Optimising an antibody Fv against an MmcQ/YjbR family protein

The target is an MmcQ/YjbR family DNA-binding protein from Acidobacteriota, possibly a single domain of it. Its site is a largely helical surface with adjoining loops, where aromatic and aliphatic side chains lie among charged ones. All structures and binding effects described here are computed, and none has been measured.

Target sequence: MLQWSDFLLREVLDWPNVTSRPMFGMTAVYRGNDIFGVLPRTRAMDTPYSVSFKLFPRNSGLDKALKADPRIIVPDAKQAKWISFELESGDDLPDAVSWFVRAYQLARRPSRPPHRSKDT

Starting Fv: VH: EVQLQESGPGLVKPGGSLSLSCAASGFTFSLYGMSWVRQTPERGLEWVAYIKANGNTRYAPSTVKGRFTVSRDNAKNTLYLQMNSLTSEDTAVYYCAALEPYLLMFFSYWGQGTLVTVSS VL: DIQMTQSPASLSASVGDRVTITCRASENISLWLAWYQQKPGKSPKLLVYNADELAEGVPSRFSGSGSGTDFSLTISSLQPEDFATYYCQHRTIYSLTFGSGTKLEIK

Predicted structure:
Amino acid sequence: MLQWSDFLLREVLDWPNVTSRPMFGMTAVYRGNDIFGVLPRTRAMDTPYSVSFKLFPRNSGLDKALKADPRIIVPDAKQAKWISFELESGDDLPDAVSWFVRAYQLARRPSRPPHRSKDT
Amino acid sequence: EVQLQESGPGLVKPGGSLSLSCAASGFTFSLYGMSWVRQTPERGLEWVAYIKANGNTRYAPSTVKGRFTVSRDNAKNTLYLQMNSLTSEDTAVYYCAALEPYLLMFFSYWGQGTLVTVSS
Amino acid sequence: DIQMTQSPASLSASVGDRVTITCRASENISLWLAWYQQKPGKSPKLLVYNADELAEGVPSRFSGSGSGTDFSLTISSLQPEDFATYYCQHRTIYSLTFGSGTKLEIK
Repeated sequence: MLQWSDFLLREVLDWPNVTSRPMFGMTAVYRGNDIFGVLPRTRAMDTPYSVSFKLFPRNSGLDKALKADPRIIVPDAKQAKWISFELESGDDLPDAVSWFVRAYQLARRPSRPPHRSKDT
Repeated sequence: EVQLQESGPGLVKPGGSLSLSCAASGFTFSLYGMSWVRQTPERGLEWVAYIKANGNTRYAPSTVKGRFTVSRDNAKNTLYLQMNSLTSEDTAVYYCAALEPYLLMFFSYWGQGTLVTVSS
Repeated sequence: DIQMTQSPASLSASVGDRVTITCRASENISLWLAWYQQKPGKSPKLLVYNADELAEGVPSRFSGSGSGTDFSLTISSLQPEDFATYYCQHRTIYSLTFGSGTKLEIK
């Protein structure tokens, strides 16, 4: 599990405005000031082999996709914002990255590019 | 206004080499992942190479592996593609494309394309 | 390698028609699909990402749907400027795959 957490952390840290912070046995990842993911180290937010990400707000398409993936763990709480993804092998890493991309997209910061033209 | 402009068209004999460049303006180039995508009528759009904002690279498998090198100069806002050992199968329109930093995974800006002809 | 099969390969339609084109993935790709529009002599333009999200500035007559292996792009009332070739695209951190394209022609 630790090897997969390190892989995911390296991928996510390459994204614009992403930082990481220690979080009691885990690593939290932020887009600016907005947390969007949690990677296990000695502890996990859910199962020992799961990674977690914040998906808020959700639409019906996203809810359908979450229900269709058996690796996805949705807490019993209605409209839970934190979703977990169970890793069984290294083959699951591309899909885990894609879920973190979705969480990154939903984590918003004010006043970010695209940059305006400099031709004037 | 965002602009991506590939270098002018090229004609080269099989086994030859060609270097393409793409000049970027109207956005903060250093924040964007950049890609080369090529197109023919028979094969459609085909990914060639990707370079992250931090300089890390990925290449499409098999037909381009080891022959092509993507690079960037963030100070000059320029993306490069070095193509070696060219064959007639490399004849295509080559596009420079920028990966949206807020959405990741998708190409928001495209150049006009430049024709590379490899003719025996 | 994931293969993206588009259908139909070409389509003739009239202004005002409702048009649906499809993209089928060789394996489950969840929501990780985009649609691009390309007019003759022009570069591709992003229309839809994450299967059903419209890109900024894209008219509401365009819609995407689907998940898993079967995806569609629908134009509810075809306009003259919509005659183009449409490509689906899937991406992972390792690779990018475009569909073969669907050419939409005026009838």

Numbering is sequential along each chain. Binder residues are marked VH or VL, and unmarked residues belong to the target. The starting Fv is the first running best, and each round modifies the running best of the time.

Relative to the starting design, VH Tyr102Asp is predicted to bind better. In CDR-H3, the tyrosine packs against Arg112 and Pro114 near the target's C-terminus, whereas the aspartate forms a salt bridge with Arg31 on a strand. The pose shifts, and VL Leu31 also reaches Gly61. The charge pair appears to be worth more than the aromatic packing, and the substitution is carried forward.

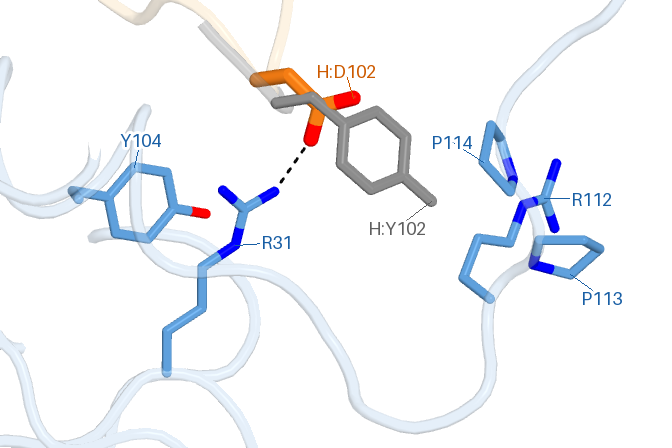
VH Tyr102Asp near Arg31, Arg112 and Pro114, with the old side chain gray, the new one orange and target residues blue. These views use one predicted model apiece and draw its polar contacts as dashes; the text counts only contacts that most of the models share.

Following VH Lys52Arg, the binder is expected to hold the target less tightly. The CDR-H2 lysine pairs with Glu11, while arginine's broader guanidinium group bridges both Glu11 and Asp14. The contacts do not explain the loss, which shows that an extra salt bridge need not help. Lysine stays.

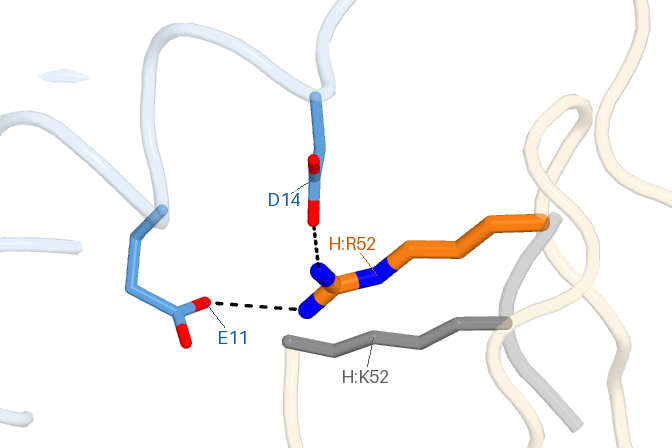
VH Lys52Arg beside Glu11 and Asp14.

The computed outcome of VL Leu31Asn is a large loss of binding, with no dependable pose. This CDR-L1 leucine rests on Gly61, Leu62 and Ala65, a nonpolar patch. Asparagine is similar in size, but its amide would probably shed water there without finding a hydrogen-bonding partner. Leucine is retained.

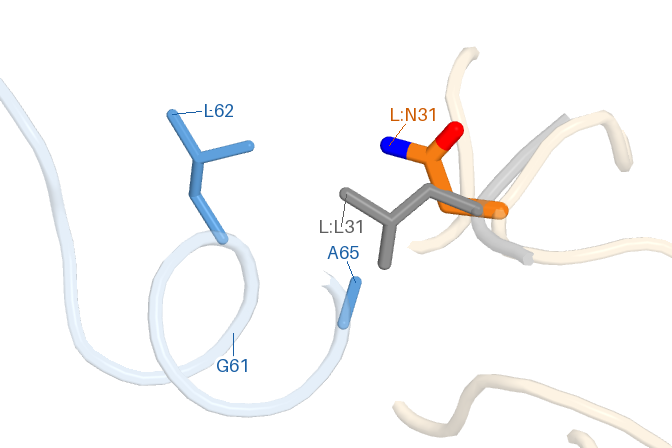
VL Leu31Asn laid onto the earlier pose, near Gly61, Leu62 and Ala65.

Against the running best, VL Ala55Leu is predicted to bind about equally. The CDR-L2 alanine has no stable contact, and leucine only grazes Arg116, while VH Met105 loses its packing on Ser98. The position seems too peripheral for added bulk to matter, and the substitution is not adopted.

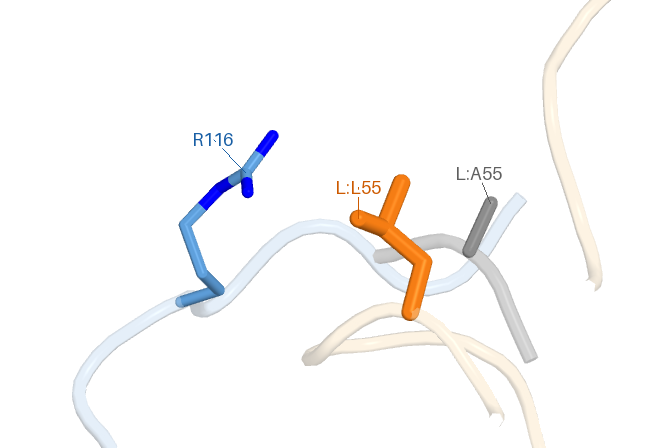
VL Ala55Leu near Arg116.

With VH Leu103Tyr + VH Leu104Gly + VL Ser30Asp + VL Asn50Thr, modelled binding is far weaker, and the complex cannot be placed reliably. In the running best, the VH Leu103 backbone and VL Asn50 both hydrogen-bond to Gln105, VH Leu104 packs against Trp15, Val101 and Tyr104, and VL Ser30 brushes Ala65 and Trp99. Glycine would leave a hydrophobic gap, but the round cannot apportion blame among the four. All are discarded.

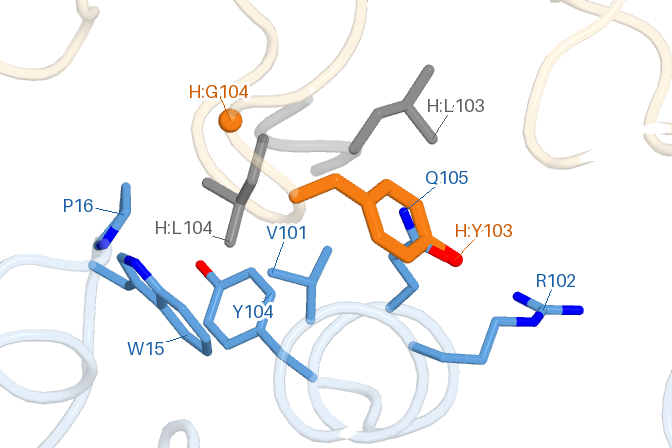
VH Leu103Tyr and VH Leu104Gly laid onto the earlier pose, near Trp15, Val101, Tyr104 and Gln105.

The predicted result of VL Asp52Gln is no real change in binding. The CDR-L2 aspartate lies at the edge of contact with Asn59 and Gly61, and the longer glutamine hydrogen-bonds to Asn59. As the pose shifts, however, VH Met105 leaves Ser98 and VL Leu31 leaves Gly61. These changes may offset one another, and aspartate remains.

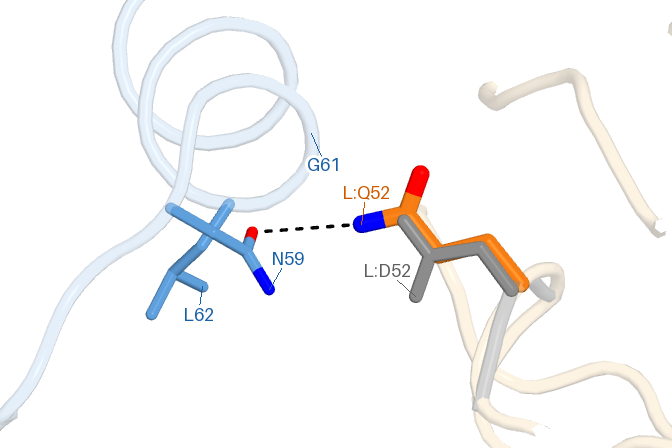
VL Asp52Gln beside Asn59, Gly61 and Leu62.

Compared with the running best, VH Leu104Gln is expected to bind far worse, and it yields no credible pose. Here the CDR-H3 leucine is replaced alone, putting a polar amide where it meets Trp15, Val101 and Tyr104. Together with the glycine variant, this suggests that the cluster needs a hydrophobic side chain to cover it. Leucine is kept.

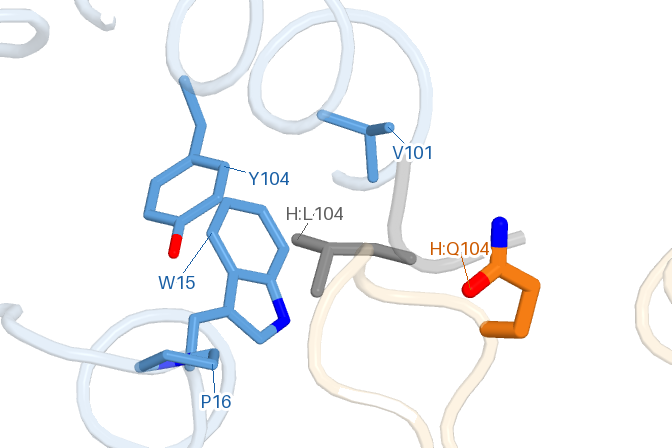
VH Leu104Gln among Trp15, Pro16, Val101 and Tyr104.

After VL Ile93Tyr, the binder is predicted to hold the target about as tightly as before. The CDR-L3 isoleucine packs on Phe7 and Val97. Tyrosine trades Phe7 for Trp15 and Val101 and adds a hydrogen bond to Trp15. In the shifted pose, VL Tyr94 gains Val97 and a hydrogen bond to Glu11, while VH Met105 loses Ser98 and VL Leu31 loses Gly61. The ring seems tolerated without net benefit and is not carried forward.

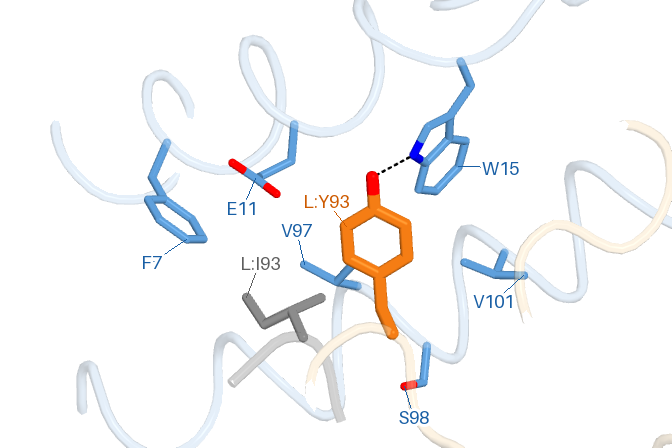
VL Ile93Tyr near Phe7, Trp15, Val97 and Val101.

The modelled effect of VL Trp32Gly + VL Asp52Leu + VL Glu56Thr + VL Ile93Met is a severe loss of binding, leaving the pose unresolved. Beforehand, VL Trp32 in CDR-L1 spans Ser98, Trp99 and Arg102, and VL Ile93 covers Phe7 and Val97. VL Asp52 only skims Asn59 and Gly61, as VL Glu56 does His115. Removing the broad indole is the likeliest cause, although no variant isolates it. The set is dropped.

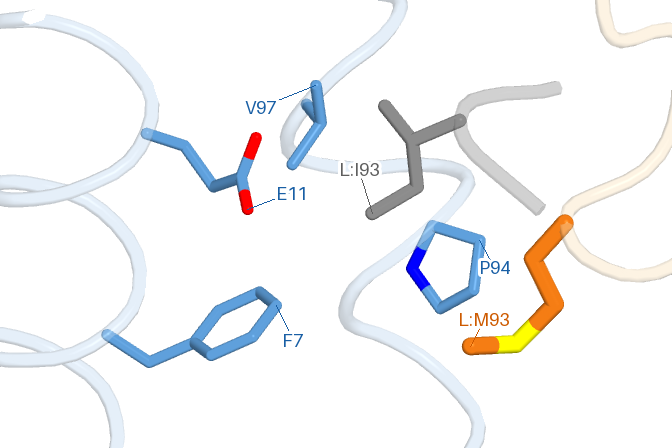
VL Ile93Met laid onto the earlier pose, near Phe7, Glu11, Pro94 and Val97.

Relative to the running best, VH Leu103Phe is predicted to bind much worse. The backbone hydrogen bond from CDR-H3 to Gln105 survives. VH Met105 loses Ser98 and VL Leu31 loses Gly61, but both losses also occur in neutral rounds, so the contacts do not account for the drop. Since the earlier tyrosine variant also fares badly, an aromatic ring may fit poorly here. Leucine stays.

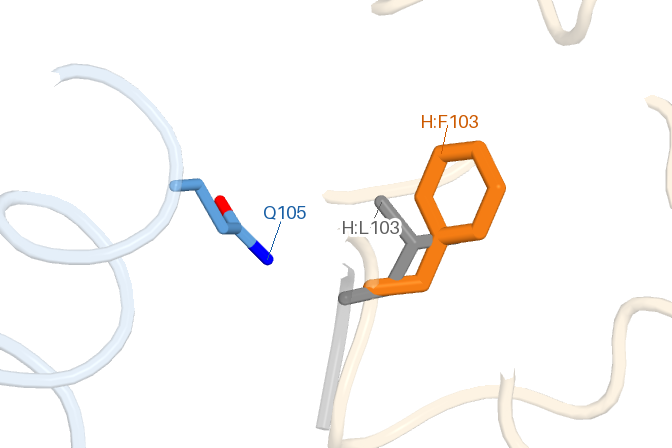
VH Leu103Phe beside Gln105.

Following VH Pro101Met, computed binding is weaker. The CDR-H3 proline makes only glancing contact with Pro16 and Tyr104, whereas methionine packs on Pro16 in a shifted pose. Proline's ring restrains the backbone, so it may contribute more by shaping the loop than methionine does by touching the target. It is retained.

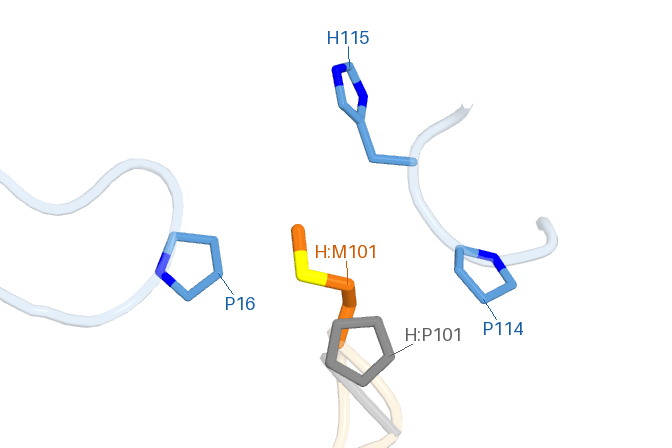
VH Pro101Met near Pro16, Pro114 and His115.

The expected outcome of VL Leu31Phe is a loss of binding. Phenylalanine keeps Leu62 and Ala65, gives up Gly61, and extends to Trp99 and Arg102. Neighbouring VL Trp32 exchanges Trp99 for Val101, while VL Ile93 loses Phe7 and VH Met105 loses Ser98. The ring plausibly crowds the tryptophan. Given the larger loss with asparagine, the position appears to favor a nonpolar side chain of moderate size, and leucine remains.

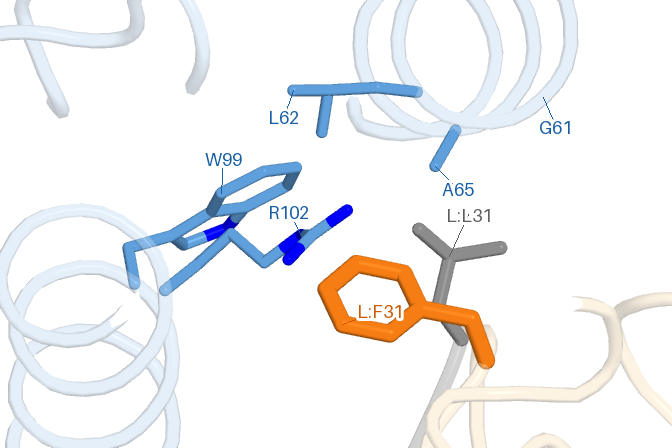
VL Leu31Phe among Leu62, Ala65, Trp99 and Arg102.

Against the running best, VH Gly33Trp + VH Lys52Arg + VL Ser30Ile + VL Ala55Leu is predicted to bind better. VH Trp33 in CDR-H1 packs on Trp15, where glycine has no steady contact, and VL Ile30 in CDR-L1 packs on Trp99, which serine merely brushes. VH Arg52 again bridges Glu11 and Asp14, and VL Leu55 makes no lasting contact.

The pose also shifts. VH Asp102 adds a backbone hydrogen bond to Arg31, and VL Ile93 reaches Trp15 and Val101, while VH Leu104 loses Val101, VH Met105 loses Ser98 and VL Leu31 loses Gly61. Because VH Arg52 alone is unfavorable and VL Leu55 alone neutral, the new packing on the two target tryptophans is a plausible source of the gain, though neither substitution is tested singly. All four are carried forward.

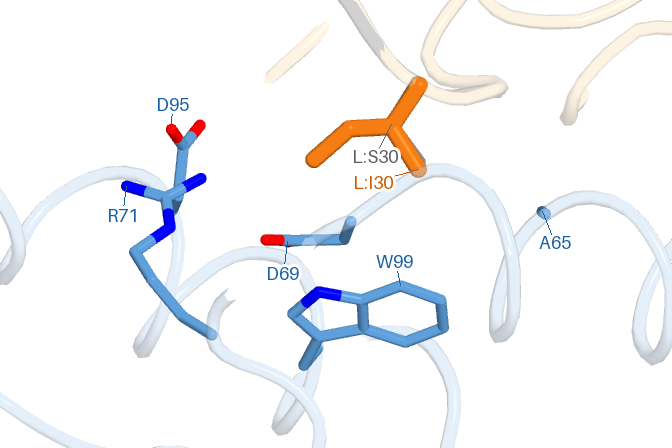
VL Ser30Ile near Ala65, Asp95 and Trp99.

With VL Arg91Gly, the binder is expected to bind more tightly. Neither residue at this CDR-L3 position contacts the target steadily, so the effect is presumably indirect, perhaps through loops settling differently without the bulky arginine. VH Trp33 gains Pro16, VH Asn56 hydrogen-bonds to Asp14, and VL Ile93 exchanges Val101 for Glu11. Hydrogen bonds from the VH Asp102 backbone to Arg31 and from VL Tyr94 to Glu11 disappear. The substitution is kept.

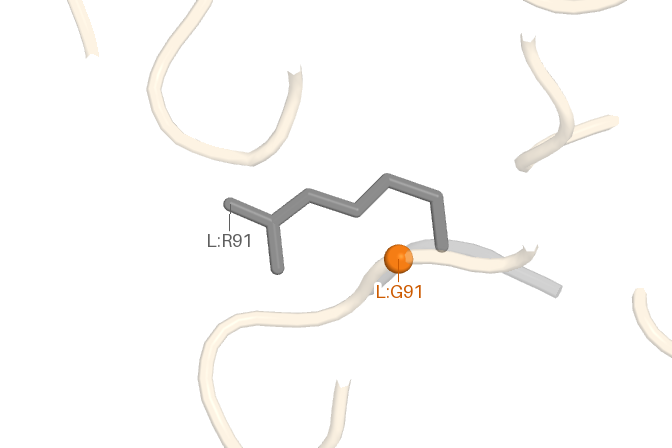
VL Arg91Gly, with no target residue close enough to be drawn.

The best design overall is therefore VH Gly33Trp + VH Lys52Arg + VH Tyr102Asp + VL Ser30Ile + VL Ala55Leu + VL Arg91Gly. It is predicted to bind far better than the starting Fv, with a confidently modelled interface.

Final Fv: VH: EVQLQESGPGLVKPGGSLSLSCAASGFTFSLYWMSWVRQTPERGLEWVAYIRANGNTRYAPSTVKGRFTVSRDNAKNTLYLQMNSLTSEDTAVYYCAALEPDLLMFFSYWGQGTLVTVSS VL: DIQMTQSPASLSASVGDRVTITCRASENIILWLAWYQQKPGKSPKLLVYNADELLEGVPSRFSGSGSGTDFSLTISSLQPEDFATYYCQHGTIYSLTFGSGTKLEIK

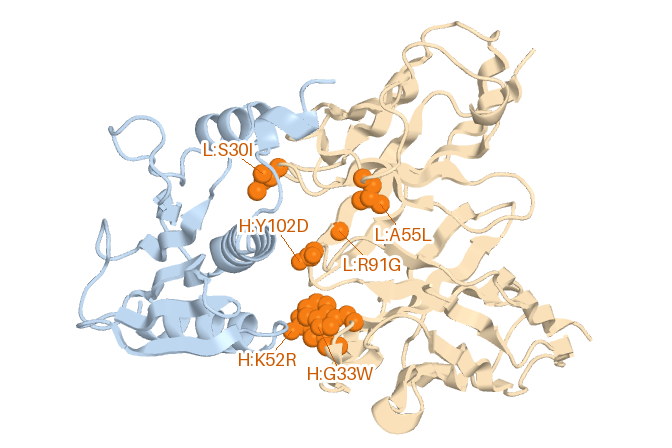
The final complex, with the target pale blue, the binder pale orange and side chains that differ from the start as orange spheres.

The predictions favor a binder that covers this target's nonpolar patches with well-fitted hydrophobic side chains. The clearest preferences are leucine at VH 104, against Val101 and Tyr104, and leucine at VL 31, against Leu62 and Ala65. Tryptophan at VL 32 over Ser98, Trp99 and Arg102, tryptophan at VH 33 on Trp15, and isoleucine at VL 30 on Trp99 are supported only by combined substitutions. VL 93 accepts isoleucine or tyrosine against Val97.

Around this packing, the models favor aspartate at VH 102 facing Arg31, and retain a basic residue at VH 52 facing Glu11 and Asp14, glutamate at VL 53 facing Arg102, and hydrogen bonds to Gln105 from VL Asn50 and the VH Leu103 backbone. Proline at VH 101 and glycine at VL 91 seem to help through loop shape. The predictions argue against polar amides at VH 104 and VL 31, against aromatic rings at VH 103 and VL 31, and against assuming that an added contact means tighter binding.